# Designing a minibinder against a response regulatory domain

The target is a response regulatory domain-containing protein from Gemmatimonadota.

Target sequence: MPTPDDDATRLAVLIISHDPLASALLGAAVEIAGHAPHFPQDGERVRVSLLRVRPRLVLVDCEHDEACSESFVGPSLMTGARILLFRSSRSRVPVKDFVSRLGLRTVELPSDSAFLMQQIRDSLAH

Starting binder sequence: MEEEEEFEEYGDFIERLKEVANKYEKRGDPDDEPFLKQFYEFIEEVRERREKIEEREDEREEEQ

Here is the predicted structure of the unmutated complex.
């Protein structure tokens, strides 16, 4: 009769990256966390993906120029979505100034598995 | 007419992730190795979680 609440709480997580390995790794991590990974469709602008998925959390690759920008991140935060940026260890691109100005966190990938999972769970808490 | 693969994204989520990793593993780029290592660790955990879910579903159907 009573239904377990924990099994019914799967939140949508939108993963935005041009790096297929990073996308696959994050998709697996979101699945392990017990949530639903989503990706932009082919040719879809990230704002359209945001409105289609209505995610609780958006994982944004720092190298993705369209998504890792104040023009996308600002409006995303205003919809109530949480933002966690990630940076590939293969990347040499420095972290952009607006990231620290908006108080956003950046996680390196690959990283300690327990740390990555905790960052995802912390971002989805609340 | 388009010959694009409009594959159903769900087909098998685990298998799609493995296909990505296998493609990059065959390239042999050493910059990819840390990602591949962690990816294979995660995939095994995803498999274990799904197997346990299937076992619980099977047990429910078995009971009277």
């Amino acid at each position: 009769m009573p239904t377990p609440d924990d099994d019914a709480t799967r939140l949508a997580v939108l993963i935005i990256s041009h790096d297929p390995l990073a996308s696959a790794l994050l998709g697996a991590a979101v699945e392990i966390a017990g949530h639903a990974p989503h990706f932009p469709q082919d040719g879809e602008r990230v704002r359209v993906s945001l409105l289609r998925v209505r995610p609780r959390l958006v994982l944004v690759d720092c190298e993705h120029d369209e998504a890792c920008s104040e023009s996308f991140v600002g409006p995303s935060l205003m919809t109530g979505a949480r933002i966690l940026l990630f940076r590939s260890s293969r990347s040499r691109v420095p972290v952009k100034d607006f990231v620290s100005r908006l108080g956003l966190r950046t996680v390196e990938l690959p990283s300690d598995s327990a740390f990555l999972m905790q960052q995802i769970r912390d971002s989805l808490a609340h | 007419m388009e010959e694009e693969e409009e594959f159903e994204e769900y087909g098998d989520f685990i298998e799609r992730l493995k296909e990505v990793a296998n493609k990059y593993e065959k390239r042999g780029d050493p910059d990819d190795e840390p990602f591949l290592k962690q990816f294979y660790e995660f995939i095994e955990e995803v498999r274990e979680r799904r197997e346990k879910i299937e076992e619980r579903e099977d047990e429910r159907e078995e009971e009277q």

All structures and binding effects here are model predictions, and experiments might show something different.

## Variant 1

Together, Tyr24Arg in the binder's first helix and Gln38Arg in its second are predicted to be very harmful, so the starting design stays. Originally, Tyr24 rests against the target's Pro20 and Leu21, while Gln38 touches target Leu25 and hydrogen-bonds to Ser113 and the Ser111 backbone. The variant cannot be placed reliably on the target. Long, charged arginines probably suit these uncharged surroundings poorly, though either substitution could be responsible.

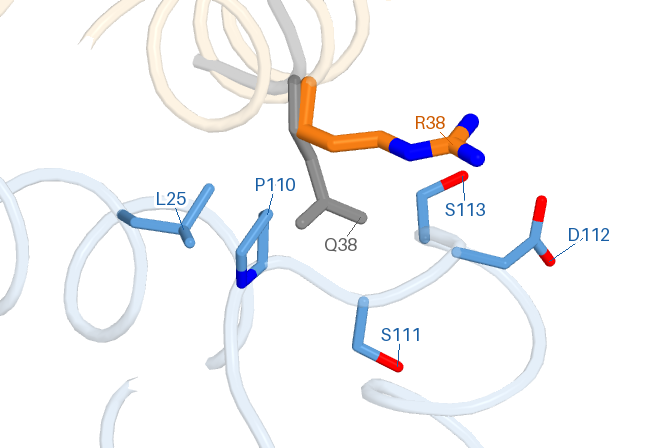
Binder substitution Gln38Arg near target Leu25, Ser111 and Ser113, with the old side chain gray, the new one orange and target residues blue. Each close-up shows one of several predicted models, with close polar atoms joined by dashes; a bond that most other predictions lack is treated as absent in the text.

## Variant 2

Asp31Gln, Phe35Trp and Arg50Lys, all in the binder's second helix, are predicted to be harmful as a set and are dropped. Beforehand, Asp31 touches target Arg90, Arg50 grazes target Glu31, and Phe35 nestles among the target's Leu21, Ala22, Leu25, Ser88, Arg90, Leu109 and Pro110. No dependable arrangement emerges afterward. Tryptophan may be too large for that pocket, but its effect is not isolated.

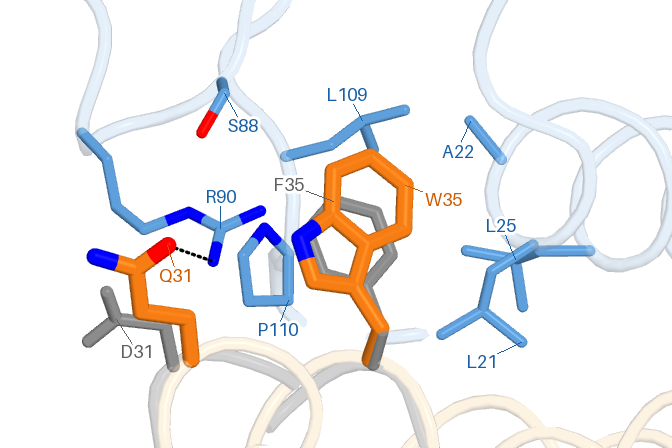
Binder substitutions Phe35Trp and Asp31Gln, with target Leu21, Leu25, Arg90, Leu109 and Pro110.

## Variant 3

Phe13Met, in the binder's first helix, is predicted to be helpful and gives the best design so far. Phenylalanine lies against target Gly27 and Pro37, whereas methionine meets target Glu31, and the binder shifts position. Binder Arg16 gains a salt bridge to target Glu31, and binder Phe39 reaches target Leu21, although the first helix gives up contacts with target Pro20 and Ala24. The benefit may come from this resettling as much as from the flexible methionine itself.

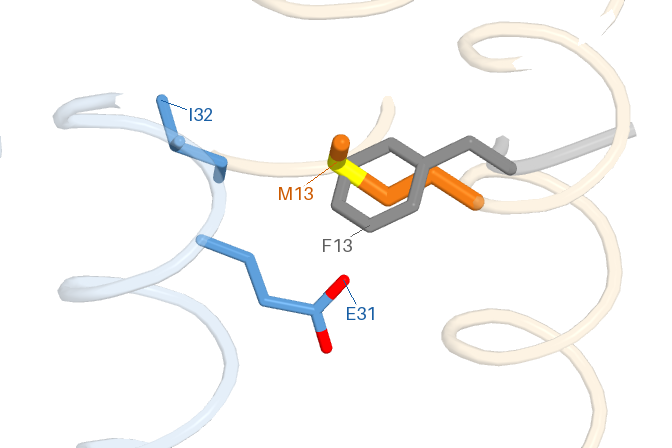
Binder substitution Phe13Met beside target Glu31 and Ile32, with the old binder overlaid on the new pose.

## Variant 4

Pairing Glu4Arg in the binder's first helix with Leu36Val in its second is predicted to be helpful, and both are carried forward. Neither position holds a stable contact with the target just before or after the change. Elsewhere, binder Arg49 comes to lie against target Ile32, but the contacts do not clearly explain the gain.

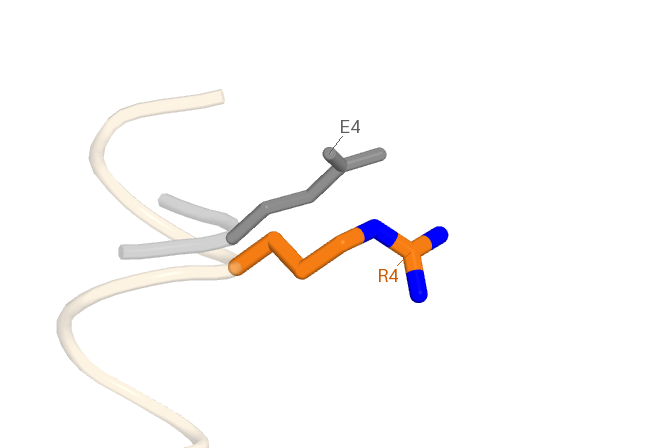
Binder substitution Glu4Arg, with no target residue near enough to draw.

## Variant 5

Glu3Tyr and the reversal Met13Phe, both in the binder's first helix, are predicted to be helpful together and are kept. Position 3 makes no lasting contact with either side chain. Where methionine touches only target Glu31, the returning ring also reaches target Met1, Ala28 and Ile32. Binder Glu6 and Glu9 now meet target Pro2, and binder Tyr10 meets target Met1. Phenylalanine has different neighbors than it does in the starting design, which suggests that its value depends on how the helix sits.

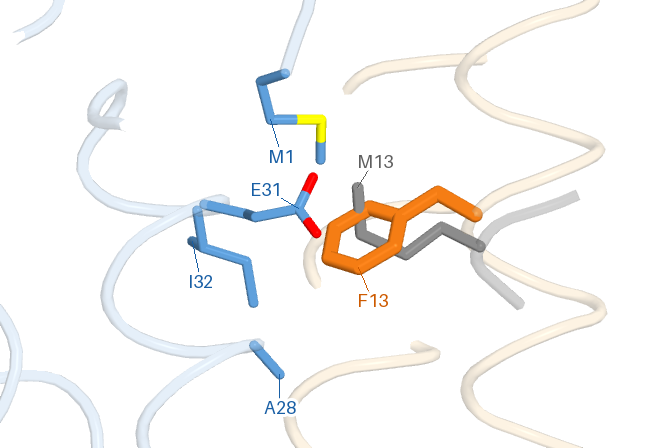
Binder substitution Met13Phe among target Met1, Ala28, Glu31 and Ile32.

## Variant 6

The binder takes Phe13Met again, with Phe39Leu and Val46Leu in its second helix. This combination is predicted to be helpful and becomes the best design so far. Met13 retains only target Glu31, and the recently gained contacts with target Met1 and Pro2 disappear. Leu39 keeps target Ala24 and Leu25 but releases Leu21. Leu46, longer than valine, extends from target Ile32 to Ala28 and Glu31 as well.

Binder Leu17 and Val20 also settle against target Ala24, with Val20 reaching Leu21 too. Redistributing hydrophobic bulk may let both binder helices fit the target helix more closely, though no single substitution can take the credit.

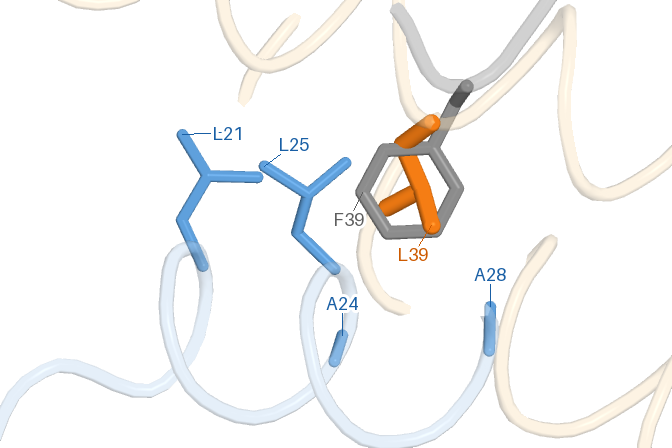
Binder substitution Phe39Leu facing target Leu21, Ala24, Leu25 and Ala28.

## Variant 7

Glu9His and Tyr24Phe in the binder's first helix, with Arg49Lys in its second, are predicted to be harmless but bring no gain, so they are not kept. Unlike the glutamate, His9 touches and hydrogen-bonds to target Glu31. Phe24 preserves tyrosine's contacts with target Pro20 and Leu21. Arg49 lies against target Ile32 and hydrogen-bonds to its backbone, whereas Lys49 only brushes that area. A gain and a loss may be canceling out.

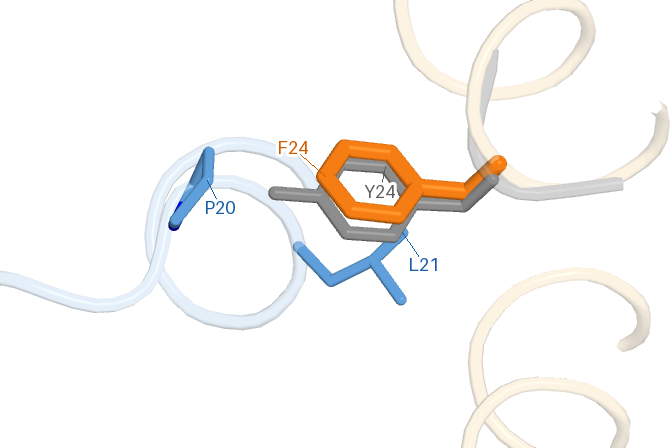
Binder substitution Tyr24Phe beside target Pro20 and Leu21.

## Variant 8

On its own, Leu39Tyr in the binder's second helix is predicted to be very harmful, and leucine stays. Leu39 sits against target Ala24 and Leu25, but with tyrosine the complex has no trustworthy arrangement. Earlier designs accommodate phenylalanine here, so the likely difficulty is the hydroxyl, which adds length and polarity in a hydrophobic spot. The fit around leucine may also leave less room for a ring.

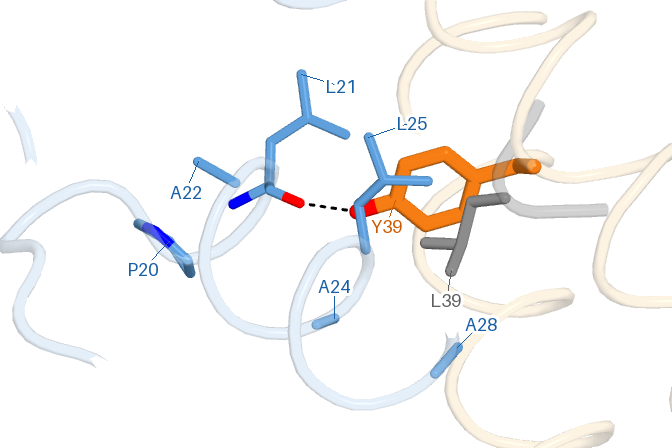
Binder substitution Leu39Tyr, with target Leu21, Ala24, Leu25 and Ala28.

## Variant 9

Arg49His, in the binder's second helix, is predicted to be harmful and is discarded. Arginine leans on target Ile32 and donates a hydrogen bond to its backbone, while histidine holds no lasting contact. The shorter, mostly neutral side chain probably lacks the reach, and perhaps the charge, that suits this end of the target helix.

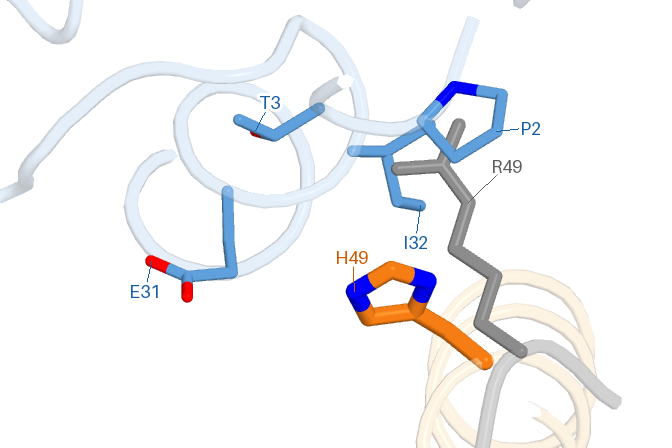
Binder substitution Arg49His near target Pro2, Thr3, Glu31 and Ile32.

## Variant 10

The prediction for Glu6Lys in the binder's first helix plus Phe42Leu in its second is harmless, leaving the best design so far unchanged. Lys6 turns an unengaged position into a salt bridge with target Glu31, though it approaches the target's positive Arg10. Leu42 keeps target Leu25, Ala28, Ala29 and Ile32 but loses the ring's reach to Ser113, Leu116 and Met117. Binder Leu39 also leaves target Leu25. The new charge pair may offset the thinner packing.

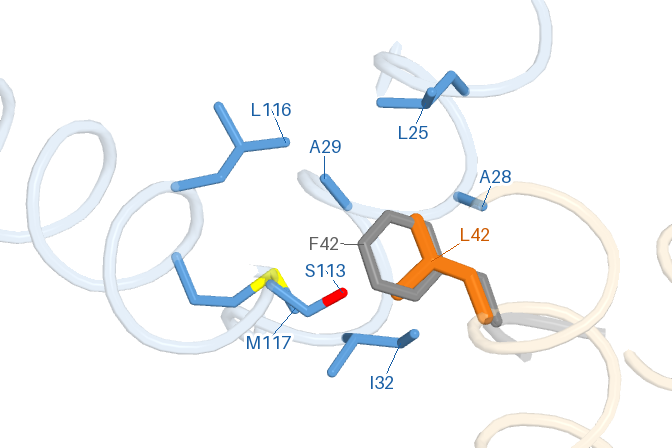
Binder substitution Phe42Leu among target Leu25, Ile32, Leu116 and Met117.

## Variant 11

Combining Met13Lys in the binder's first helix with Arg49Gly in its second is predicted to be harmful, and neither is retained. Lys13 maintains methionine's contact with target Glu31 and adds a salt bridge to it, but sits near the like charge of target Arg10. Gly49 loses arginine's hold on target Ile32, and glycine also tends to destabilize helices. Variant 9 makes position 49 a plausible cause, without clearing Lys13.

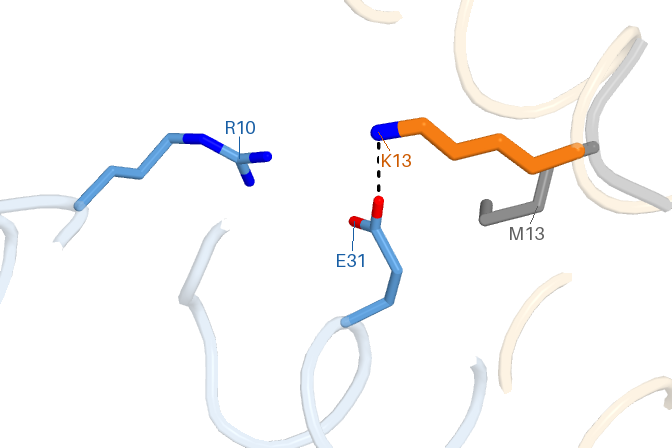
Binder substitution Met13Lys with target Arg10 and Glu31.

## Variant 12

Tested alone, Tyr24Phe in the binder's first helix is predicted to be harmless, with no advantage, so tyrosine remains. Either ring covers target Pro20 and Leu21. The hydrophobic ring appears to do the work, with little contribution from the hydroxyl.

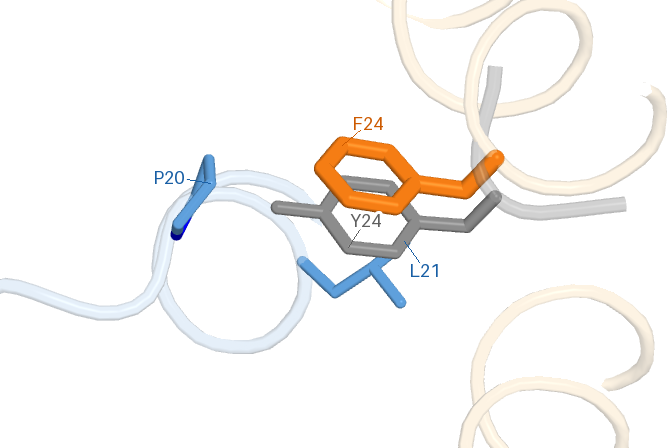
Binder substitution Tyr24Phe against target Pro20 and Leu21.

## Variant 13

Tyr24Ile and Leu39Glu, one in each binder helix, are predicted to be very harmful and are rejected. Ile24 keeps target Leu21 but loses Pro20, and Glu39 lies against target Leu21 and Leu25 instead of Ala24 and Leu25. Binder Asp32 and Val36 both let go of target Leu21, while binder Met13 slides from target Glu31 to Gly27. Binder Glu9 gains a salt bridge to target Arg10 but also nears the negative Glu31. Burying a carboxylate among leucines is probably costly, and losing the ring at position 24 may add to the damage.

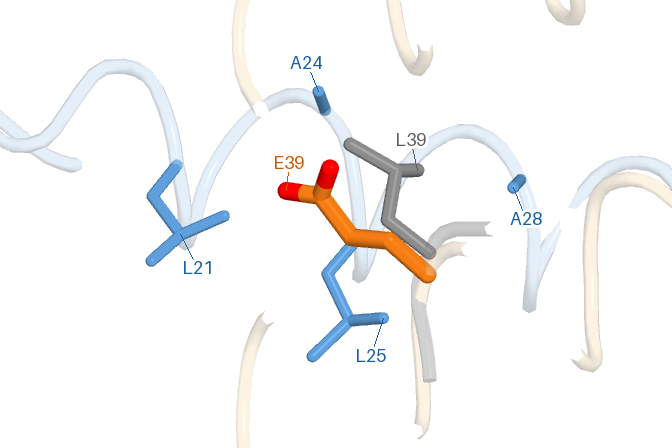
Binder substitution Leu39Glu facing target Leu21, Ala24, Leu25 and Ala28.

## Variant 14

In the binder's second helix, Asp31Glu and Glu41Asp are predicted to be harmless, changing too little to be adopted. The longer Glu31 still touches target Arg90 and adds a salt bridge to target Arg92. Asp41 loses a faint contact with target Ser113. A salt bridge at an interface edge often earns little because water competes for both charges, which may be the case here.

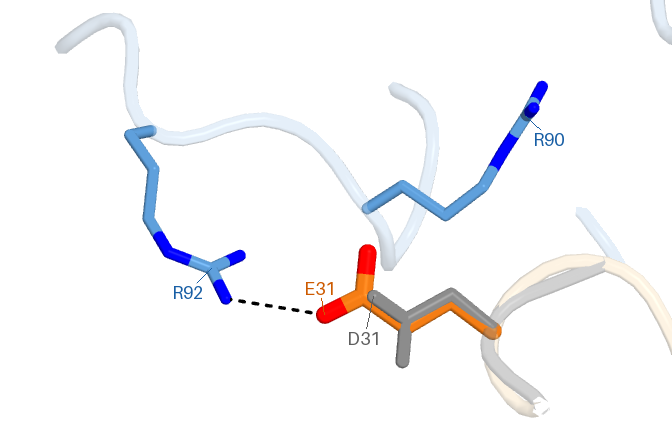
Binder substitution Asp31Glu near target Arg90 and Arg92.

## Variant 15

Glu2Thr in the binder's opening loop, with Glu6Lys and Tyr10Leu in its first helix, is predicted to be helpful, and all three enter the best design so far. Position 2 remains unengaged. Lys6 again gains a salt bridge to target Glu31 despite the nearby Arg10, and Leu10 rests against that same glutamate, which tyrosine only skims. Binder Tyr3 now touches target Pro2 and Thr3 and hydrogen-bonds to the Pro2 backbone. Charge pairing and closer packing plausibly cooperate, but their shares cannot be separated.

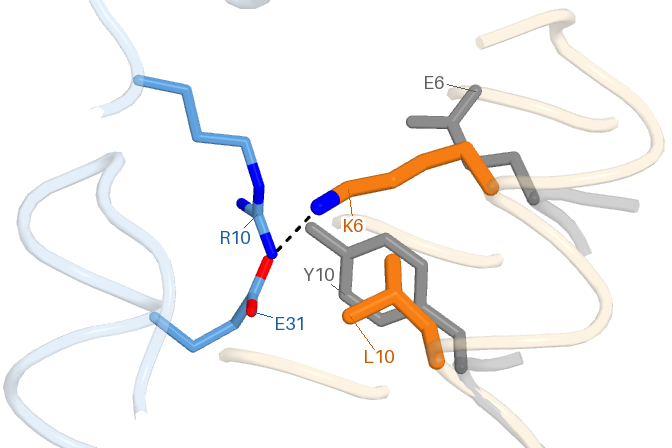
Binder substitutions Glu6Lys and Tyr10Leu with target Arg10 and Glu31.

## Variant 16

Gln38Asn, in the binder's second helix, is predicted to be harmful, so glutamine stays. Asparagine still touches target Leu25 but loses the hydrogen bonds to target Ser113 and the Ser111 backbone. Binder Phe42 also parts from target Met117. Both side chains end in an amide, so glutamine's extra methylene probably matters for bringing that group to its partners.

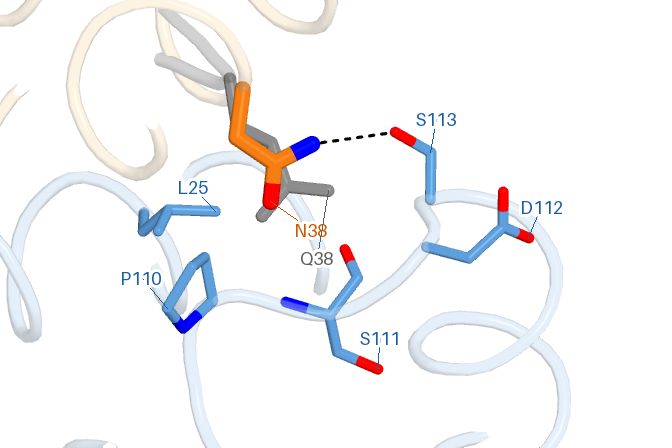
Binder substitution Gln38Asn beside target Leu25, Ser111 and Ser113.

## Variant 17

Glu45Met, Arg49Lys and Arg60Glu, along the binder's second helix, are predicted to be harmless overall and are not carried forward. Met45 touches target Ile32 as glutamate does. Lys49 trades target Ile32 for salt bridges to target Asp5 and Glu31 and a hydrogen bond to the Glu31 backbone, while approaching Arg10. Position 60 grazes target Met1 either way but loses Pro2. Lysine's new partners may compensate for those that arginine leaves behind.

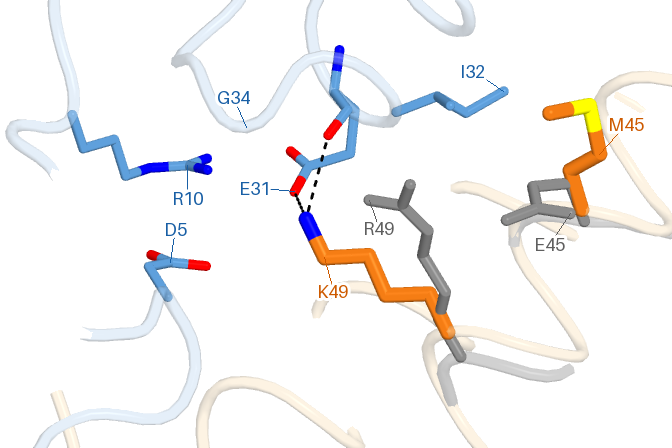
Binder substitutions Arg49Lys and Glu45Met near target Asp5, Arg10, Glu31 and Ile32.

## Variant 18

A variant with Glu9His in the binder's first helix and Gln38Asn and Arg60Glu in its second is predicted to be harmful and is set aside. His9 exchanges a faint contact with target Arg10 for packing and a hydrogen bond with target Glu31. Glu60 loses a light touch on target Met1 and Pro2. Asn38 now meets target Leu25 and Pro110 and keeps the Ser111 backbone bond, but again misses Ser113. That loss, shared with variant 16, is a plausible cause.

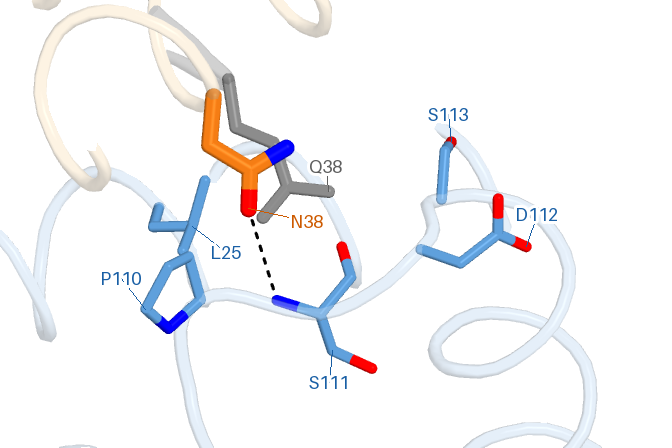
Binder substitution Gln38Asn with target Leu25, Pro110, Ser111 and Ser113.

## Variant 19

Glu19Gly and Tyr24Phe in the binder's first helix, plus Phe42Leu in its second, are predicted to be harmless but do not displace the best design so far. Position 19 has no stable target contact either way, and Phe24 still covers target Pro20 and Leu21. Leu42 loses target Ser113 and Leu116 while retaining Leu25, Ala28, Ala29, Ile32 and Met117. As in variant 10, leucine seems to fill enough of this hydrophobic site.

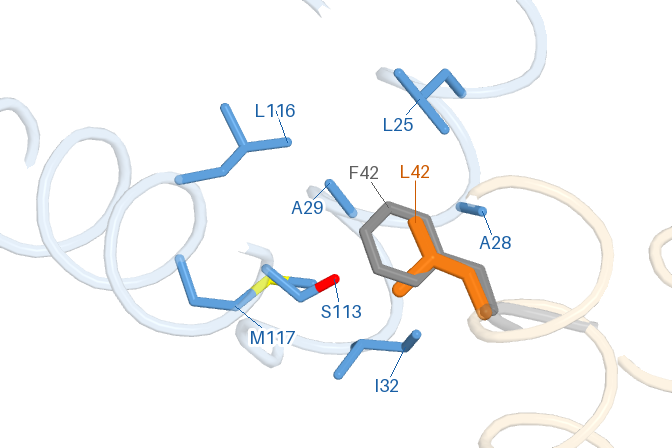
Binder substitution Phe42Leu among target Leu25, Ala28, Ile32, Leu116 and Met117.

## The final design and what the predictions favor

The overall best is variant 15, which has a confidently modelled interface and is predicted to be far better than the starting binder. It carries Glu2Thr, Glu3Tyr, Glu4Arg, Glu6Lys, Tyr10Leu, Phe13Met, Leu36Val, Phe39Leu and Val46Leu.

Final binder sequence: MTYREKFEELGDMIERLKEVANKYEKRGDPDDEPFVKQLYEFIEELRERREKIEEREDEREEEQ

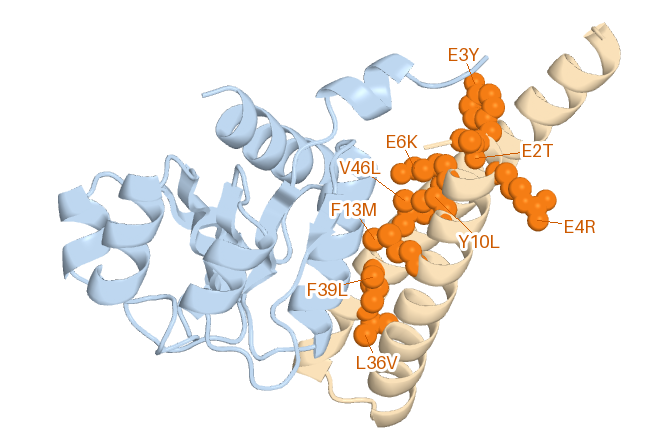
The whole final complex, with the target pale blue, the binder pale orange and side chains that differ from the start as orange spheres.

The predictions favor a hydrophobic binder face along the target helix bearing Leu21, Ala24, Leu25, Ala28 and Ile32. Binder Leu17, Val20, Val36, Leu39 and Leu46 supply aliphatic surface, joined by tyrosine or phenylalanine at position 24 and by Phe42, where leucine is tolerated in combinations. Binder Phe35 occupies the pocket beside target Leu109 and Pro110.

Around this core, the predictions favor polar side chains with enough reach: glutamine at binder position 38 for target Ser111 and Ser113, and a long, positive residue at binder position 49. Binder Asp32 pairs with target Arg90, while binder Lys6, Leu10 and Met13 surround target Glu31, although the preference at position 13 seems to depend on context.

The clearest things to avoid in the binder are tyrosine at 39, asparagine at 38 and histidine at 49. Combined substitutions also cast doubt on glutamate at 39, arginine at 24 or 38, isoleucine at 24, tryptophan at 35 and glycine at 49. Added salt bridges do not reliably improve predicted binding, so the hydrophobic fit and the existing hydrogen bonds come first.